Side-chain swaps in a minibinder against a rubrerythrin domain

The target is a rubrerythrin diiron-binding domain-containing protein from a Clostridiales bacterium: MVDKTKLTSAQAVYVAARMEQRAVNLYERAQMVFALGEMKPVIEGLLHEERAHLDTFQRLQKMEGQVAPDDAQILDAEAENVPFTGGLMGAVREGAFDSILSLLIYAADEEERAMAFYRAQAQTAQGDTRETFLLIARQEQRHLERLQQQISQLQEDMNA

The starting design is a 64-residue minibinder: NLDFDNLDSETKEKLREAMREVAEKEGRDSPEFKTYFRIFDIMSAYREGQITKEEAKRKIRELL

Structure prediction before any mutation:
């Protein structure tokens, strides 16, 4: 049983792991699509941190217990409590890989949505799971700020 | 050749390494690179929960 307005701890952690897998896939694809130049260390740093987030939520999944397969199927289809999170193929269809600027704009939007999700889940979570959601939300905020700085820089360069 | 029985993160990383090698030798426009890139996208979809393992393996087999 999935109540989308009130996820259980196990369900929230399951969704978090899927969201982090999407972030990992996005940055991995960026490394294969683009000659990143000066963006290379930025993307590498983000990818490294999102992989750490994924590992963290996968460990929490083991502690919170398995989500029933029928519930997992529903969550996978509806882990989009945010528009534009149709996964990697959704990002491709929306043009996220048309340019480095497009990628950064898409990634910033996804980081903002992830941050909002983790903060919302922290309001009802307890113990280590709550602290994890709060910690990762702060890291996503730093990712968003870093991405916004890069976007501004690229837009200034294009307009010069 | 790569083995797609498991579709796990280790296999995906081996695929990315193979893609880098092909890009260096044959270029990103080569048929082999494009095939690997489609397999990369299929594996990503599976790992995100968008398609089943069975469906991912079927799609990969059709490309090979």
């Amino acid at each position: 049983m999935v109540d989308k307005t009130k996820l259980t701890s196990a369900q929230a952690v399951y969704v978090a792991a899927r969201m982090e897998q999407r972030a990992v896939n996005l940055y991995e694809r960026a490394q294969m699509v683009f000659a990143l130049g000066e963006m290379k260390p930025v993307i590498e740093g983000l990818l490294h941190e999102e992989r750490a987030h994924l590992d963290t939520f996968q460990r929490l999944q083991k502690m919170e217990g398995q989500v029933a397969p029928d519930d997992a199927q529903i969550l996978d289809a509806e882990a989009e409590n945010v528009p534009f999170t149709g996964g990697l193929m959704g990002a491709v269809r929306e043009g996220a890989f048309d340019s480095i600027l497009s990628l950064l704009i898409y990634a910033a939007d996804e980081e903002e949505r992830a941050m909002a999700f983790y903060r919302a889940q922290a309001q009802t979570a307890q113990g280590d799971t709550r602290e994890t959601f709060l910690l990762i939300a702060r890291q996503e905020q730093r990712h968003l700020e870093r991405l916004q700085q890069q976007i501004s820089q690229l837009q200034e360069d294009m307009n010069a | 050749n790569l083995d797609f029985d498991n579709l796990d993160s280790e296999t995906k990383e081996k695929l990315r390494e193979a893609m880098r090698e092909v890009a260096e030798k044959e270029g990103r426009d080569s048929p082999e690179f494009k095939t690997y890139f489609r397999i990369f996208d299929i594996m990503s979809a599976y790992r995100e929960g968008q398609i089943t393992k069975e469906e991912a393996k079927r799609k990969i087999r059709e490309l090979l």

All structures and binding effects described here come from computation rather than experiment.

With K12E in place, the binder is predicted to fall far short of the working design, the best so far and at this point the starting sequence. K12, in the binder's first helix, forms a hydrogen bond to target N25 and a salt bridge with target E28. The variant has no reliable pose, probably because glutamate turns that attraction into repulsion.

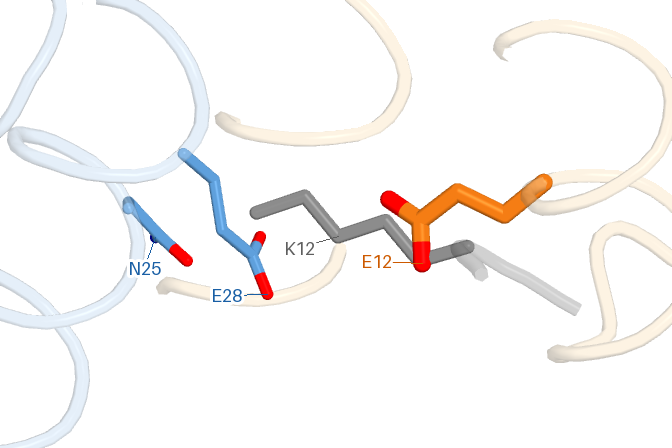
K12E near target N25 and E28, with the old side chain gray, the new one orange and target residues blue. Here and below, any dashes link polar atoms that lie close in one sampled model; the text goes by what most predictions agree on, which may be fewer bonds.

The F40L variant is expected to bind less tightly than the working design. F40, in the second helix, lies against target E28 and R29, whereas leucine touches M32 instead. A broad ring may cover the hydrocarbon stems of these charged residues better than a small branched chain.

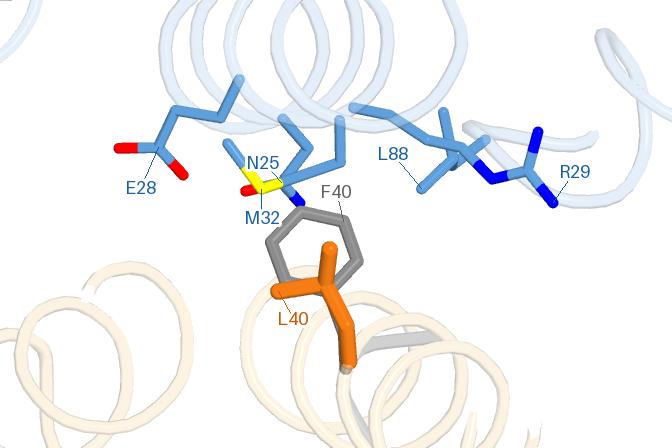
F40L with target N25, E28, R29, M32 and L88.

Modelling M19F, in the first helix, shows a large loss of binding. Both side chains rest on target M32, and binder F40 now reaches it too. The contacts do not explain the loss, though a rigid ring may fit less well than flexible methionine.

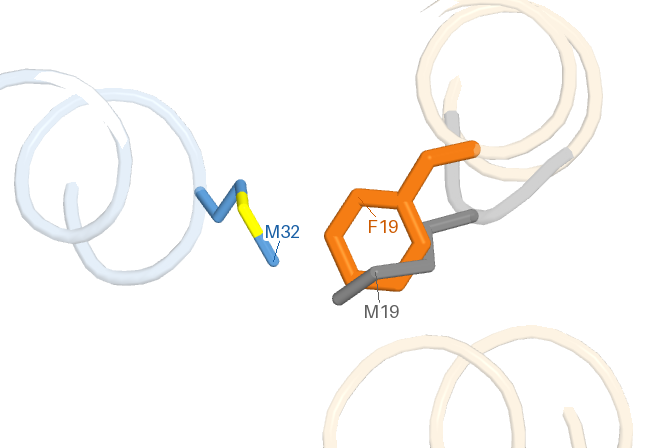
M19F beside target M32.

With D41M and Q50N together, the binder appears to do much worse than the working design. D41, in the second helix, pairs with target R29 and touches M89, while Q50, in a loop, only grazes R22. The variant adopts a different pose, with M41 against target S102, I105 and Y106. Losing the salt bridge may have dislodged the binder, but the two swaps cannot be separated.

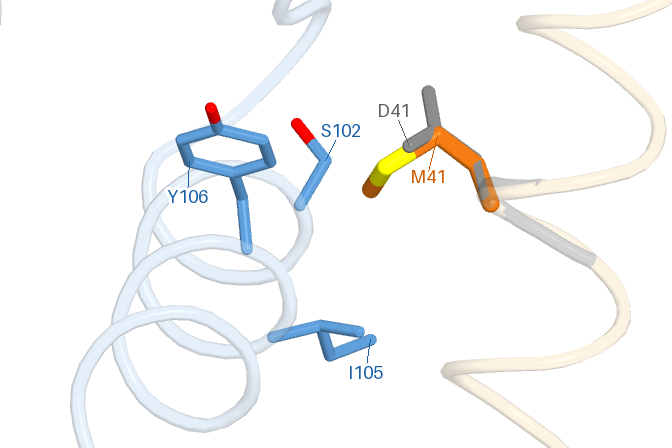
D41M with target S102, I105 and Y106, the old binder laid onto the new pose.

The complex carrying M19L and S44H is predicted to be far weaker. In the working design, M19 meets target M32, and S44, in the second helix, nestles against N25 with a backbone hydrogen bond. No dependable pose emerges for the variant. Histidine may be too bulky for such a close approach, although M19L could contribute.

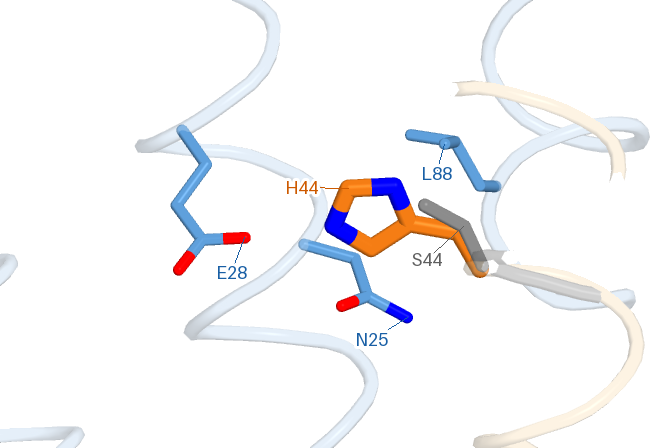
S44H with target N25, E28 and L88, the variant laid onto the earlier pose.

Combining F40D with R47Y sharply reduces computed binding. F40 covers target E28 and R29, and R47, further along the same helix, makes a hydrogen bond to Q21 and a backbone one to R18. The variant cannot be placed with confidence. An acid near E28 and a stiff ring near Q21 are both plausible causes.

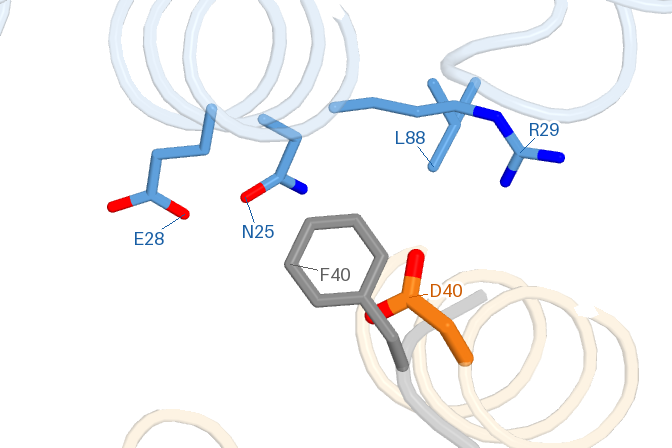
F40D with target N25, E28, R29 and L88.

With D41S alone, the binder appears greatly to underperform the working design, and its position is uncertain. Serine is short and neutral, so it cannot replace the salt bridge to target R29. This suggests that the charge pair helps anchor the second helix.

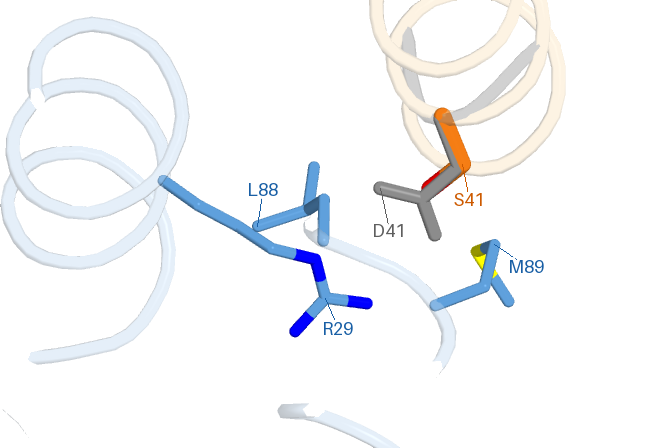
D41S with target R29, L88 and M89, the variant laid onto the earlier pose.

The variant with E13W and G49Y is expected to bind far less tightly. In the first helix, E13 forms a salt bridge with target R51, while tryptophan finds no stable partner. In the loop, tyrosine leans on target R18, which G49 hardly reached. Binder R16 trades its hydrogen bond to target Q31 for a salt bridge with E28, and binder R47 loses its backbone bond to R18. The new ring may disturb the loop, but either swap could be responsible.

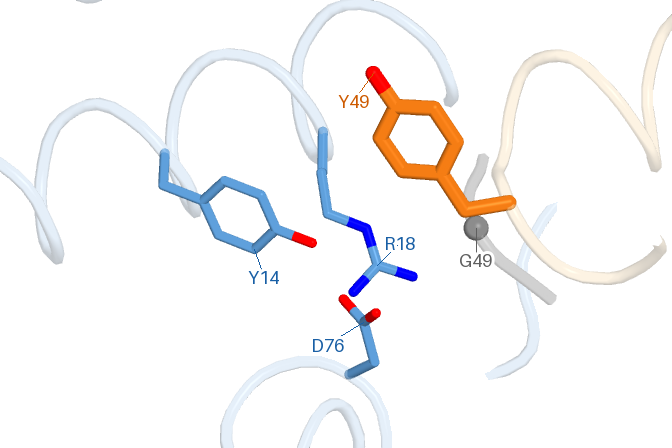
G49Y with target Y14, R18 and D76.

Evaluated by itself, M19L lowers predicted binding. Leucine still touches target M32, but binder R16 no longer does. Since phenylalanine also fares poorly, the position seems to need methionine's slender shape as well as its hydrophobicity. The loss is smaller than with M19L and S44H together, which suggests that histidine adds a penalty of its own.

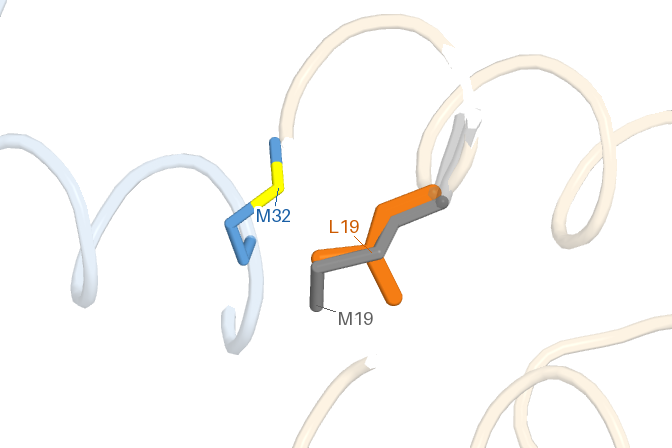
M19L beside target M32.

With R47Q in place, the binder is predicted to outbind the working design. Glutamine keeps arginine's contacts with target Q21 and its backbone bond to R18. Elsewhere, binder R16 exchanges its bond to target Q31 for a salt bridge with E28, and binder E13 leaves both R51 and the like-charged E28. The local contacts do not explain the gain, but a neutral amide may be more comfortable near target R18 and R22. This variant becomes the working design.

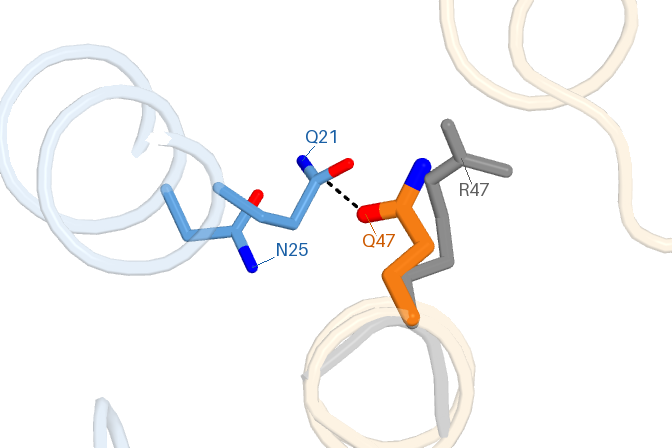
R47Q with target Q21 and N25.

The complex with F40R and E48I is modelled as much weaker than the new working design, and has no trustworthy pose. E48, at the end of the second helix, touches target R22, G87 and L88 and makes hydrogen bonds to N25 and the L88 backbone. Isoleucine's side chain can form neither bond, and arginine replaces the F40 ring with a positive charge near target R29. Either change could be costly.

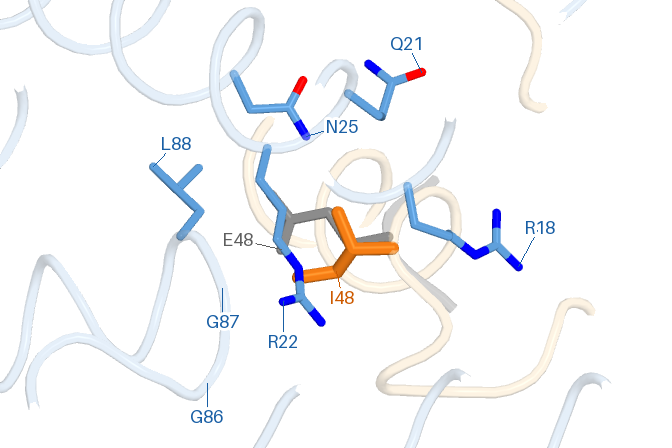
E48I with target R18, Q21, R22, N25, G86, G87 and L88, the variant laid onto the earlier pose.

Pairing R20Y with R28N substantially hurts computed binding. Tyrosine, in the first helix, rests on target M32, which R20 only brushes in the working design. Binder R28 reaches from the loop between the helices to hydrogen-bond with the M32 backbone, whereas asparagine holds no lasting contact. Its shorter reach is a possible cause, though the tyrosine changes too, as do several polar contacts elsewhere.

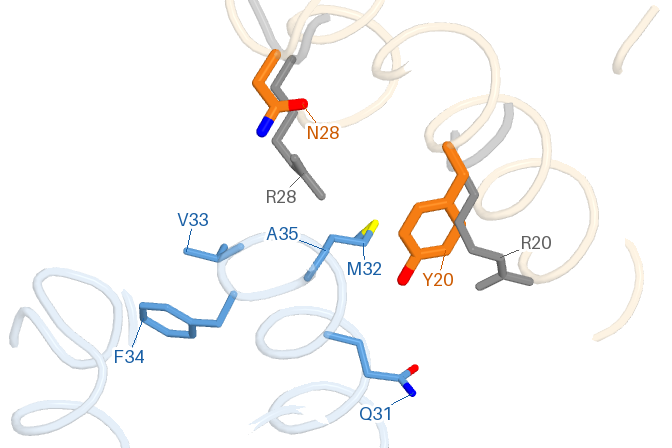
R20Y and R28N with target Q31, M32, V33, F34 and A35.

With only E48I, the binder appears to fall well below the working design. Isoleucine lies against target Q21 and R22 and gains a backbone bond to R18, but the bonds to N25 and L88 disappear, as does that between binder Q47 and target Q21. Nonpolar contact seems a poor substitute for this network, and the swap is enough to cause a large loss without F40R.

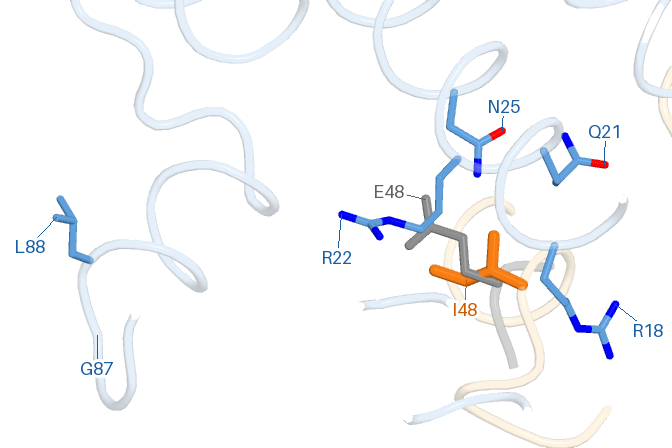
E48I with target R18, Q21, R22, N25, G87 and L88.

The variant with R16M and F37L is expected to bind more tightly. In the first helix, R16 pairs with target E28 but sits near the like-charged R51. Methionine gives up the salt bridge, avoids the repulsion and lies across E28 and M32. In the second helix, leucine keeps phenylalanine's contacts with target R29 and V33 but not M32. Binder E13 regains R51, and binder R28 adds contact with V33 and a bond to the F34 backbone, while E48 loses its packing against L88. Relief of repulsion may help, though neither swap is tested alone. Both join R47Q in the working design.

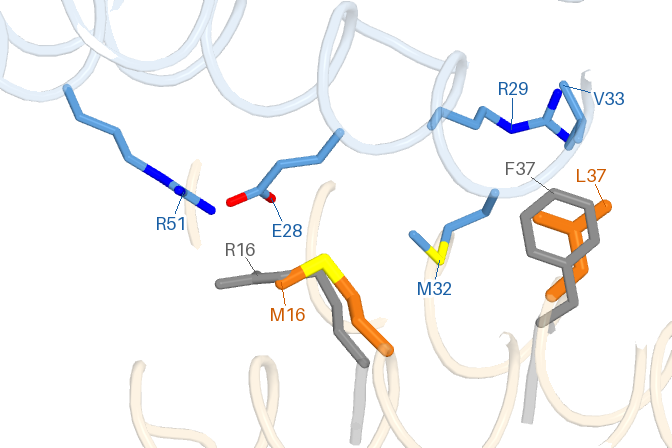
R16M and F37L with target E28, R29, M32, V33 and R51.

Introducing M16H and D41Q brings a large drop in predicted binding. Histidine keeps target M32 but loses E28, and glutamine keeps M89 but loses the salt bridge with R29. Binder E13 and R28 also lose their bonds to target R51 and F34. The result fits a need for negative charge at binder position 41, although histidine may share the blame.

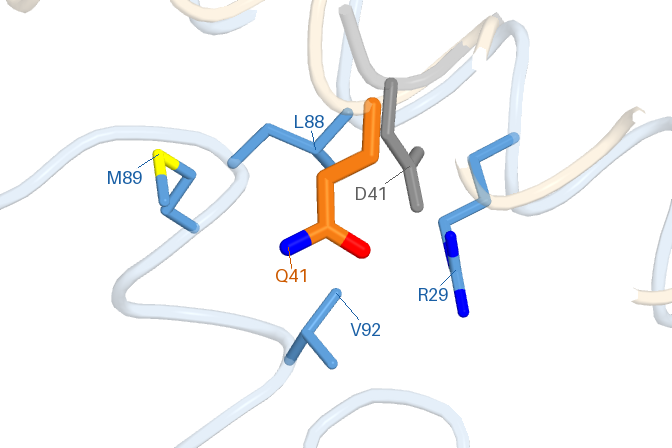
D41Q with target R29, L88, M89 and V92.

With L37Y and E48F, the binder is computed to lag far behind the working design. The pose shifts, and tyrosine hydrogen-bonds to target R29 while touching M32 and V33. Phenylalanine spreads over target R18, Q21, R22 and G87 but lacks glutamate's bonds to N25 and L88. As with isoleucine, those missing bonds are a likely cost, though the tyrosine's part is unresolved.

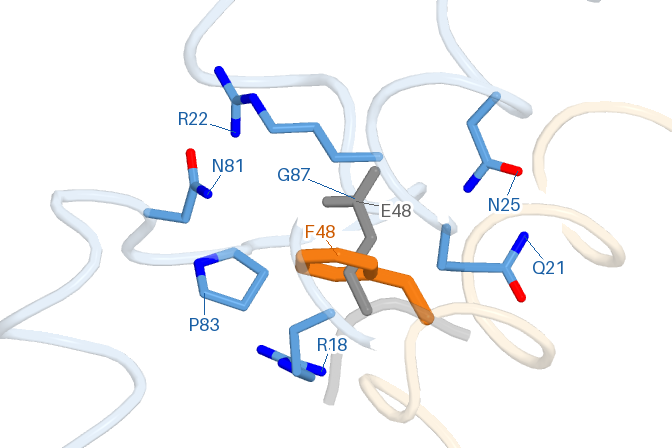
E48F with target R18, Q21, R22, N25, N81, P83 and G87.

The best design overall carries R16M, F37L and R47Q, and is predicted, with a confident interface, to bind far better than the start: NLDFDNLDSETKEKLMEAMREVAEKEGRDSPEFKTYLRIFDIMSAYQEGQITKEEAKRKIRELL

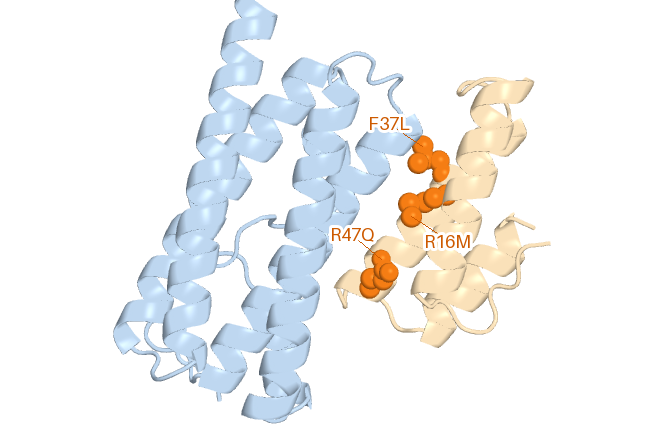
The final complex, with the target pale blue, the binder pale orange and side chains that differ from the start as orange spheres.

The predictions favor a binder that covers the target's nonpolar patch and holds polar anchors around it. The surface from target E28 to V33 suits methionine at binder position 19, phenylalanine at 40 and, as a pair, methionine at 16 and leucine at 37. The anchors are a positive K12 facing target E28 and N25, a negative D41 facing R29, and E48 bonding to N25 and the L88 backbone. Neutral glutamine is preferred to arginine at binder position 47. Less directly, the results support a small residue at 44, a long hydrogen-bond donor at 28 and an acid at 13 facing target R51. The changes to avoid are reversing the charge at 12, neutralizing 41, making 48 hydrophobic, shrinking 40 and putting a branched or aromatic side chain at 19. Every design that introduces an aromatic ring is predicted to bind less well, even where the ring adds contacts, though most of these also carry a second swap.